# Designing a nanobody against a histidine kinase

The target is a histidine kinase from an Alphaproteobacteria bacterium, possibly a single domain of it: MTKFLLSADNPKGWKLEDLLLQLQNDIVTKMARISADQRPEARIVFQNNIDIISMISECHRKAVESQKILESLGPSPGSTGAPRIGTDD

The starting nanobody, numbered sequentially rather than by an antibody scheme: QVQLQESGGGLVQAGSSLRLACAATGSNFRILLTGWYRQAPGKQRGMVAIILILGTTDYADSVKGRFTISRDNAKNTVYLQMNSLKPEDTATYYCHAIVSDRGLRRYQGDEYWGQGTQVTVSS

Predicted structure:
Amino acid sequence: MTKFLLSADNPKGWKLEDLLLQLQNDIVTKMARISADQRPEARIVFQNNIDIISMISECHRKAVESQKILESLGPSPGSTGAPRIGTDD
Amino acid sequence: QVQLQESGGGLVQAGSSLRLACAATGSNFRILLTGWYRQAPGKQRGMVAIILILGTTDYADSVKGRFTISRDNAKNTVYLQMNSLKPEDTATYYCHAIVSDRGLRRYQGDEYWGQGTQVTVSS
């Protein structure tokens, strides 16, 4: 199974907030290629991508909030390490 | 509704610089993406530069290193600094924005375009 996110099992993975930004940038680049296409089907796809960008922005806000909360907590009870989600530890 | 107003175009000689500005006005919106597109006669409109809400930028290969997009969030204004202008940069430059509502429709985006500003670069 392919893992994308940074974890103990995937130390070269992405922080969630960074992956969301990269995905959004890729979508925007793709949208630029069809922005002038006036065919009705292309306009539907374009609008769907606009909506997806809006949704990713909301996901990113949540991911940043979660990372800030984790950074404020310190190590879990019974743990010997720092929180690892969304940081480069 | 959102309105986009471009300014800063004109006629310049090759090698010169221009700075375009695009001011966004309206109420209760959040800009997710803004950018500049250009269209020369007989060509399709193409992306020049874009900037996302969190500051990520992208450029067309033909303008990398010469053009810089920037944003003033307090003024809801995006700028395109165009340096080392070439005759092939001659086009109508359009401001483009994708926005969302800050309220119940925050998961839906809308697209807006400016009316365009002409940039002409003579050799």

All structures and binding effects here are computed, and none has been checked by experiment.

1. Under G109D, predicted affinity for the target goes down. The substitution puts a carboxylate into CDR3 where there was no side chain at all. Neither the starting nanobody nor the mutant can be placed reliably on the target, so there are no contacts to explain the loss. One possibility is that the loop needs a backbone shape that glycine adopts more easily than aspartate. The starting sequence remains the working design.

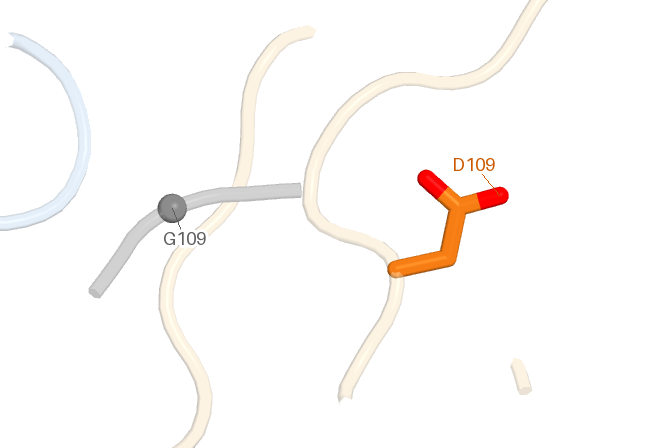
G109D with the old binder laid onto the new pose, the old side chain in gray and the new in orange; target residues are blue in close-ups, but none is near enough to draw here. These views use one predicted model apiece and draw its polar contacts as dashes; some don't hold up in repeat predictions, and the text doesn't count them.

2. For the Q108G mutant, the computed result is a loss of binding relative to the working design. This strips a polar side chain from the neighboring CDR3 position. The binding mode is again uncertain both before and after, so I can't point to a lost interaction, although an extra glycine may make the loop too floppy. Q108 stays.

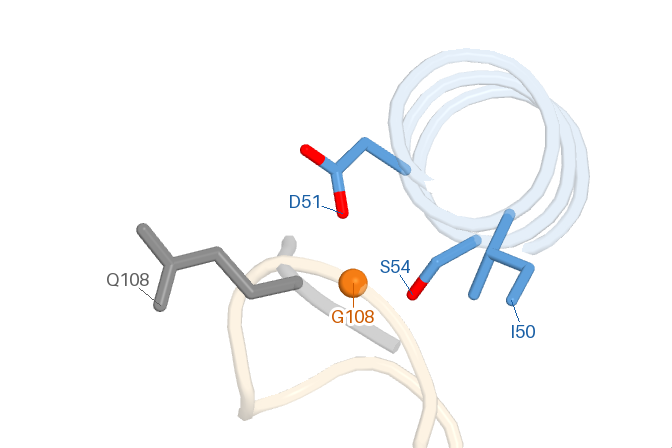
Q108G, with target residues I50, D51 and S54.

3. The binding outlook for L52T is predicted to be positive. With leucine at this CDR2 position the nanobody has no dependable placement, but with threonine it settles against a target helix, where T52 both hydrogen bonds to and rests against the target's N25. An asparagine amide needs polar partners, and leucine can't be one. The likely reason for the gain is that a short, hydroxyl-bearing side chain gives CDR2 a specific anchor. L52T goes into the working design.

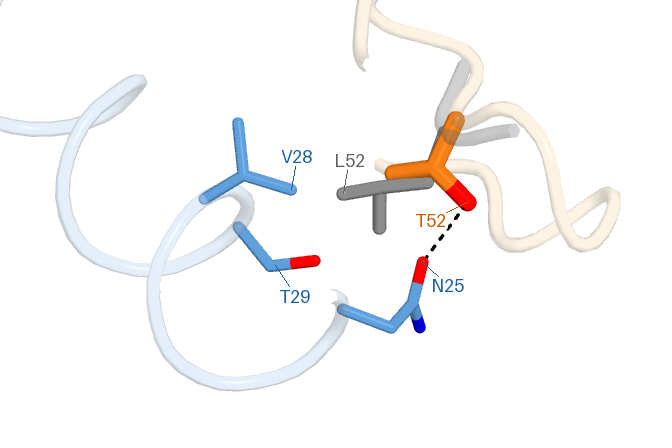
L52T with the old binder laid onto the new pose, showing target residues N25, V28 and T29.

4. From what the model says, T56G likely diminishes binding. T56, also in CDR2, makes its own hydrogen bond to the target's N25. Glycine has no side chain to do that with, and the mutant as a whole no longer docks convincingly. Both the missing side chain and a looser loop could contribute, and this mutant doesn't separate them. T56 is kept.

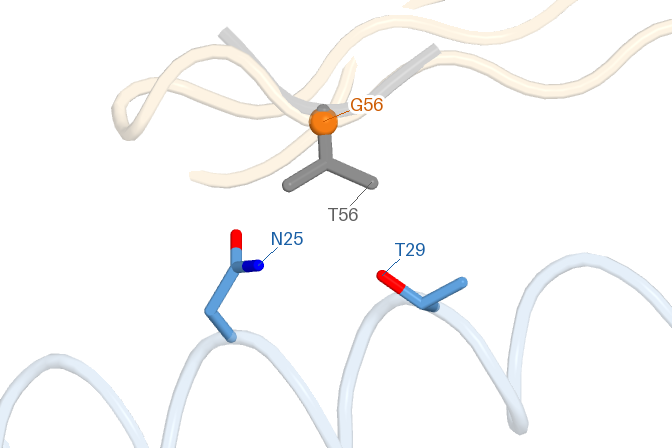
T56G with the mutant laid onto the earlier design's pose, showing target residues N25 and T29.

5. If you make E111D in this binder, predicted binding goes up. In CDR3, E111 forms a salt bridge with the target's R43 and lies against its F46 and I50. Aspartate, one methylene shorter, keeps the salt bridge and the F46 contact but gives up I50. Meanwhile the binder's framework residue R45 comes into contact with the target's A36. My reading is that carrying the same charge on a shorter arm lets the nanobody seat itself better. E111D joins L52T in the working design.

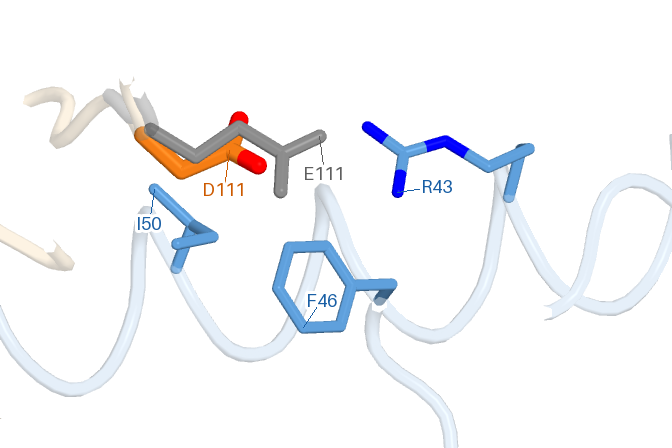
E111D, with target residues R43, F46 and I50.

6. So here's the deal with the I98V mutant: it is expected to bind worse. I98 in CDR3 sits on a hydrophobic patch formed by the target's V28, M31 and F46. The smaller valine keeps F46 and picks up the target's I50, but loses V28 and M31. New contacts appear elsewhere: binder T52 meets target V28, binder H96 meets target F46, and binder G109 makes a backbone hydrogen bond to target Q47. These apparently don't compensate, which suggests that filling the patch matters more. The working design keeps isoleucine.

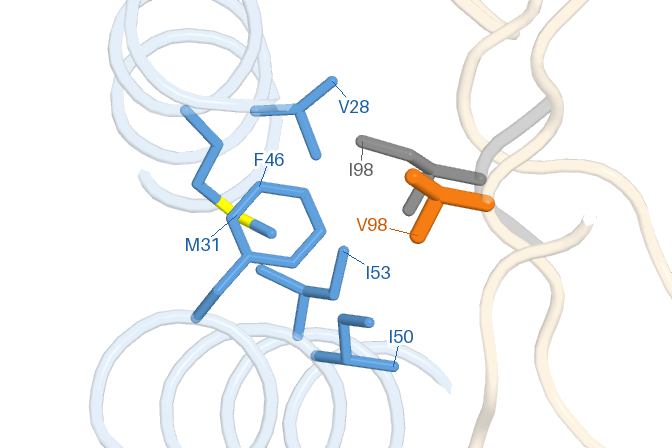
I98V, with target residues V28, M31, F46, I50 and I53.

7. Under H96Q, modeled affinity falls. H96, at the base of CDR3, only grazes the target's S35 and F46, whereas glutamine makes a hydrogen bond to S35. That looks like an upgrade on paper, so the contacts don't explain the result. Perhaps the rigid ring fills this space better than a flexible amide, or helps support the loop. The substitution is dropped.

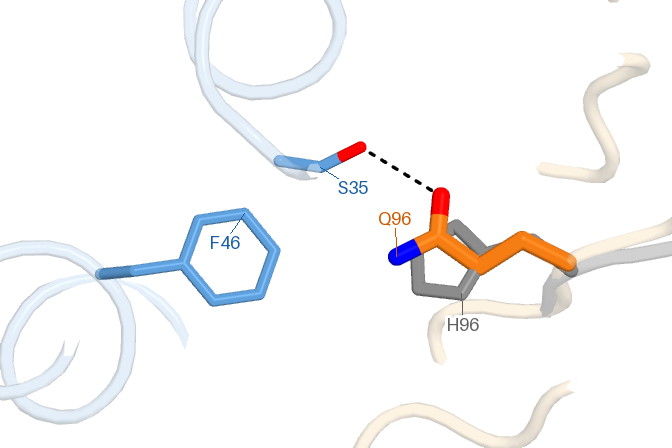
H96Q, with target residues S35 and F46.

8. For T56S, the binding prediction is a loss relative to the working design. Serine preserves the CDR2 hydrogen bond to the target's N25, and binder G109 gains a backbone hydrogen bond to target Q47. The hydroxyl alone therefore doesn't seem to be enough. Threonine's extra methyl group may hold the hydroxyl in position or favor the local backbone shape, which would also fit the loss with glycine. T56 stays.

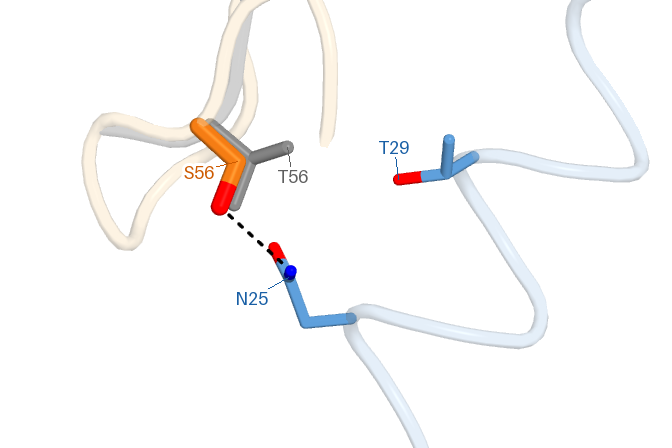
T56S, with target residues N25 and T29.

9. The computed outlook for D110G is stronger binding. Aspartate and glycine both make only glancing contact with the target's I50 from this CDR3 position, and the binder's M47 actually loses its contact with the target's R33. Nothing there accounts for a gain. It may help to remove a charge from beside a hydrophobic residue, or glycine may let the loop bend more comfortably. D110G is carried forward with L52T and E111D.

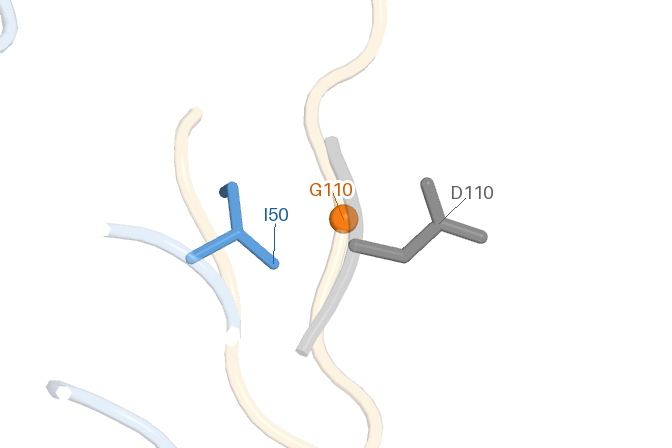
D110G, with target residue I50.

10. Going by the model, Y107E likely has little effect on binding. Y107 in CDR3 leans on the target's M55. Glutamate instead lies against the target's S57 and E58 and makes a backbone hydrogen bond to E58, but it also brings its negative charge close to that residue's own. The new contacts may roughly offset the repulsion and the lost ring. The working design keeps Y107.

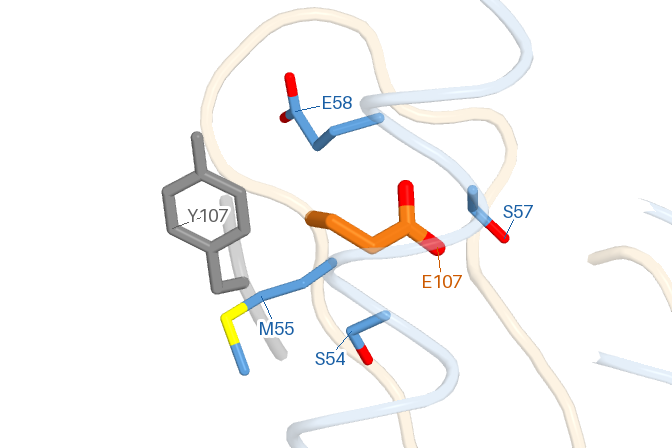
Y107E, with target residues S54, M55, S57 and E58.

11. If you make T56M, expected binding goes down. Methionine reaches the target's T29 but gives up the hydrogen bond to its N25, and that appears to be a poor trade. Taken with glycine and serine, this suggests that the CDR2 position needs a hydroxyl and a compact, branched shape together. Threonine is retained.

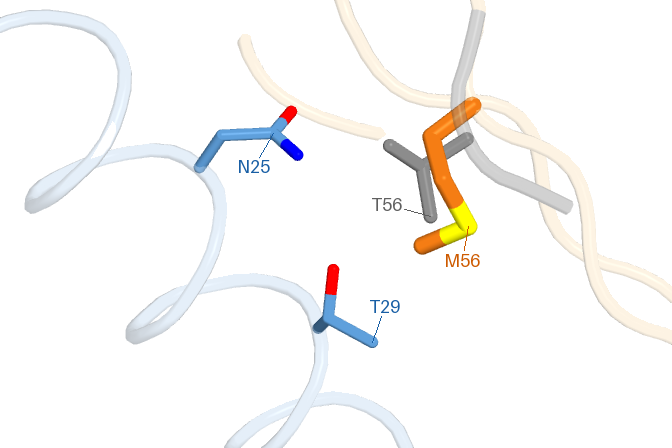
T56M, with target residues N25 and T29.

12. Here's the deal with G103Q: it is predicted to bind about the same. G103 in CDR3 just brushes the target's R61, and glutamine does no more despite its length and its amide. The position probably lies at the rim of the interface, with room for a side chain but little for this one to hold. G103 stays.

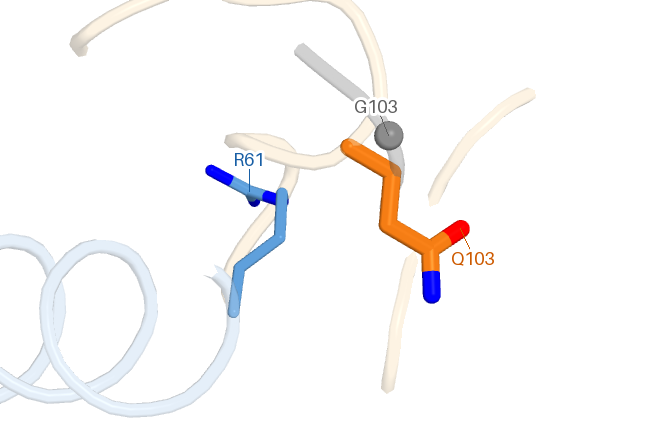
G103Q, with target residue R61.

13. Under Y107F, computed affinity holds steady. Phenylalanine rests on the target's M55 as tyrosine does, in a common pairing of an aromatic ring with methionine. All that is removed is the hydroxyl, which seems to contribute little. The working design is unchanged.

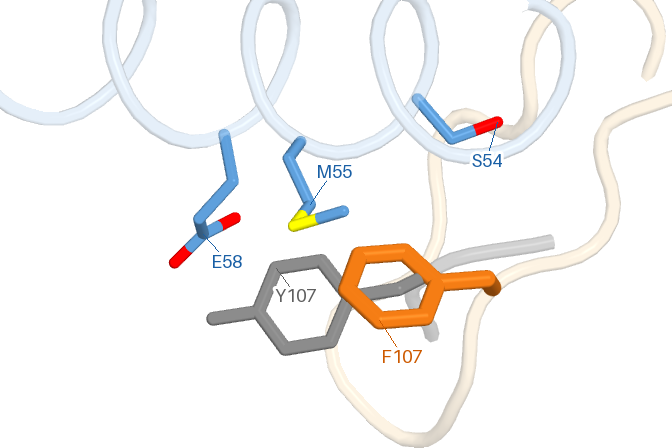
Y107F, with target residues S54, M55 and E58.

14. For the Q108N mutant, predicted binding comes out level with the working design. Q108 has only a marginal contact with the target's S54, and the shorter asparagine has no consistent contact at all. Since losing that touch has no evident cost, the earlier penalty for glycine may reflect loop behavior, though it arose in a different background. Q108N is not adopted.

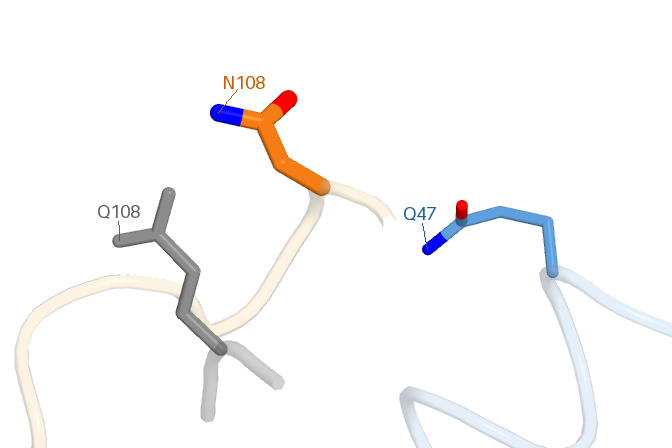
Q108N with the old binder laid onto the new pose, showing target residue Q47.

15. The modeled outlook for Y107R is neutral. Arginine gives up the contact with the target's M55 and merely skims its S54. With an acid, a base and a plain aromatic ring all roughly matching tyrosine, this CDR3 side chain probably supplies little of the predicted affinity. Y107 remains.

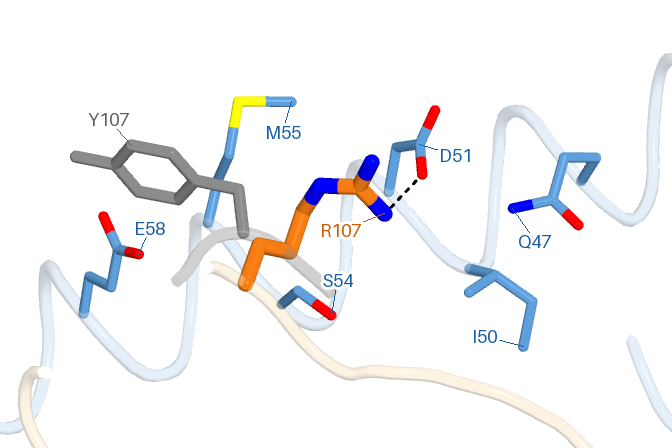
Y107R, with target residues Q47, I50, D51, S54, M55 and E58.

16. From what the model says, S100L likely enhances binding. S100 in CDR3 hydrogen bonds to the target's S57, and leucine replaces that bond with close packing against the same residue. Elsewhere, binder I98 firms up its contact with target V28, which varies between designs, while binder L54 loses touch with target L21. A hydrogen bond between serines is often worth little because water can satisfy both, so covering the surface with a larger nonpolar group is plausibly the better bargain. S100L is kept.

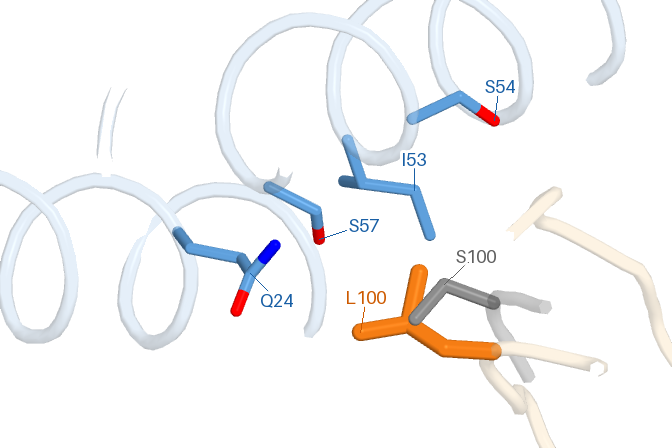
S100L, with target residues Q24, I53, S54 and S57.

The best design overall carries L52T, S100L, D110G and E111D. It is predicted to bind far better than the starting nanobody, and its interface is modeled with confidence.

Final sequence: QVQLQESGGGLVQAGSSLRLACAATGSNFRILLTGWYRQAPGKQRGMVAIITILGTTDYADSVKGRFTISRDNAKNTVYLQMNSLKPEDTATYYCHAIVLDRGLRRYQGGDYWGQGTQVTVSS

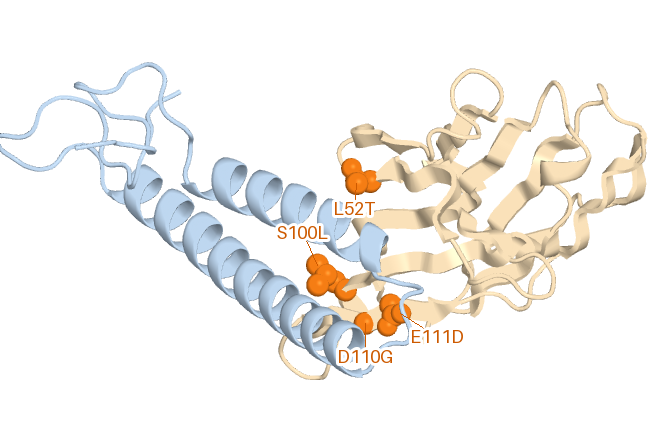
The whole final complex, with the target in pale blue, the binder in pale orange and the side chains that differ from the start as orange spheres.

So what does this target want? Around its N25, the predictions favor small, branched side chains with a hydroxyl. Binder T52 and T56 both hydrogen bond to that asparagine, with binder L54 lying against it and target Q22. Nearby, binder D58 forms a salt bridge with target R33, and CDR1 residues L32 and L33 cover target Q24, V28 and A32. Framework residues Y37, R45 and W113 gather around target S35 and A36. Of these binder positions only 52 and 56 were varied, so the roles of the others rest on the modeled structure alone.

In CDR3, the predictions favor isoleucine at 98 to fill the target's V28, M31 and F46 patch, and leucine at 100 against target S57. They prefer histidine at 96, which hydrogen bonds to target S35 in the final complex, and glycine at both 109 and 110, with G109 making a backbone hydrogen bond to target S54. At 111 they prefer the shorter acid, which ends up against target F46, although its earlier salt bridge is not among the final contacts.

The changes to avoid, according to the predictions, are returning to leucine at binder position 52, replacing T56 even with serine, trimming I98 to valine and swapping H96 for glutamine. G109D and Q108G also look unfavorable, though both were tried only before the nanobody had a reliable placement. Binder positions 103 and 107 tolerate the substitutions tried, but gain nothing from them in predicted binding.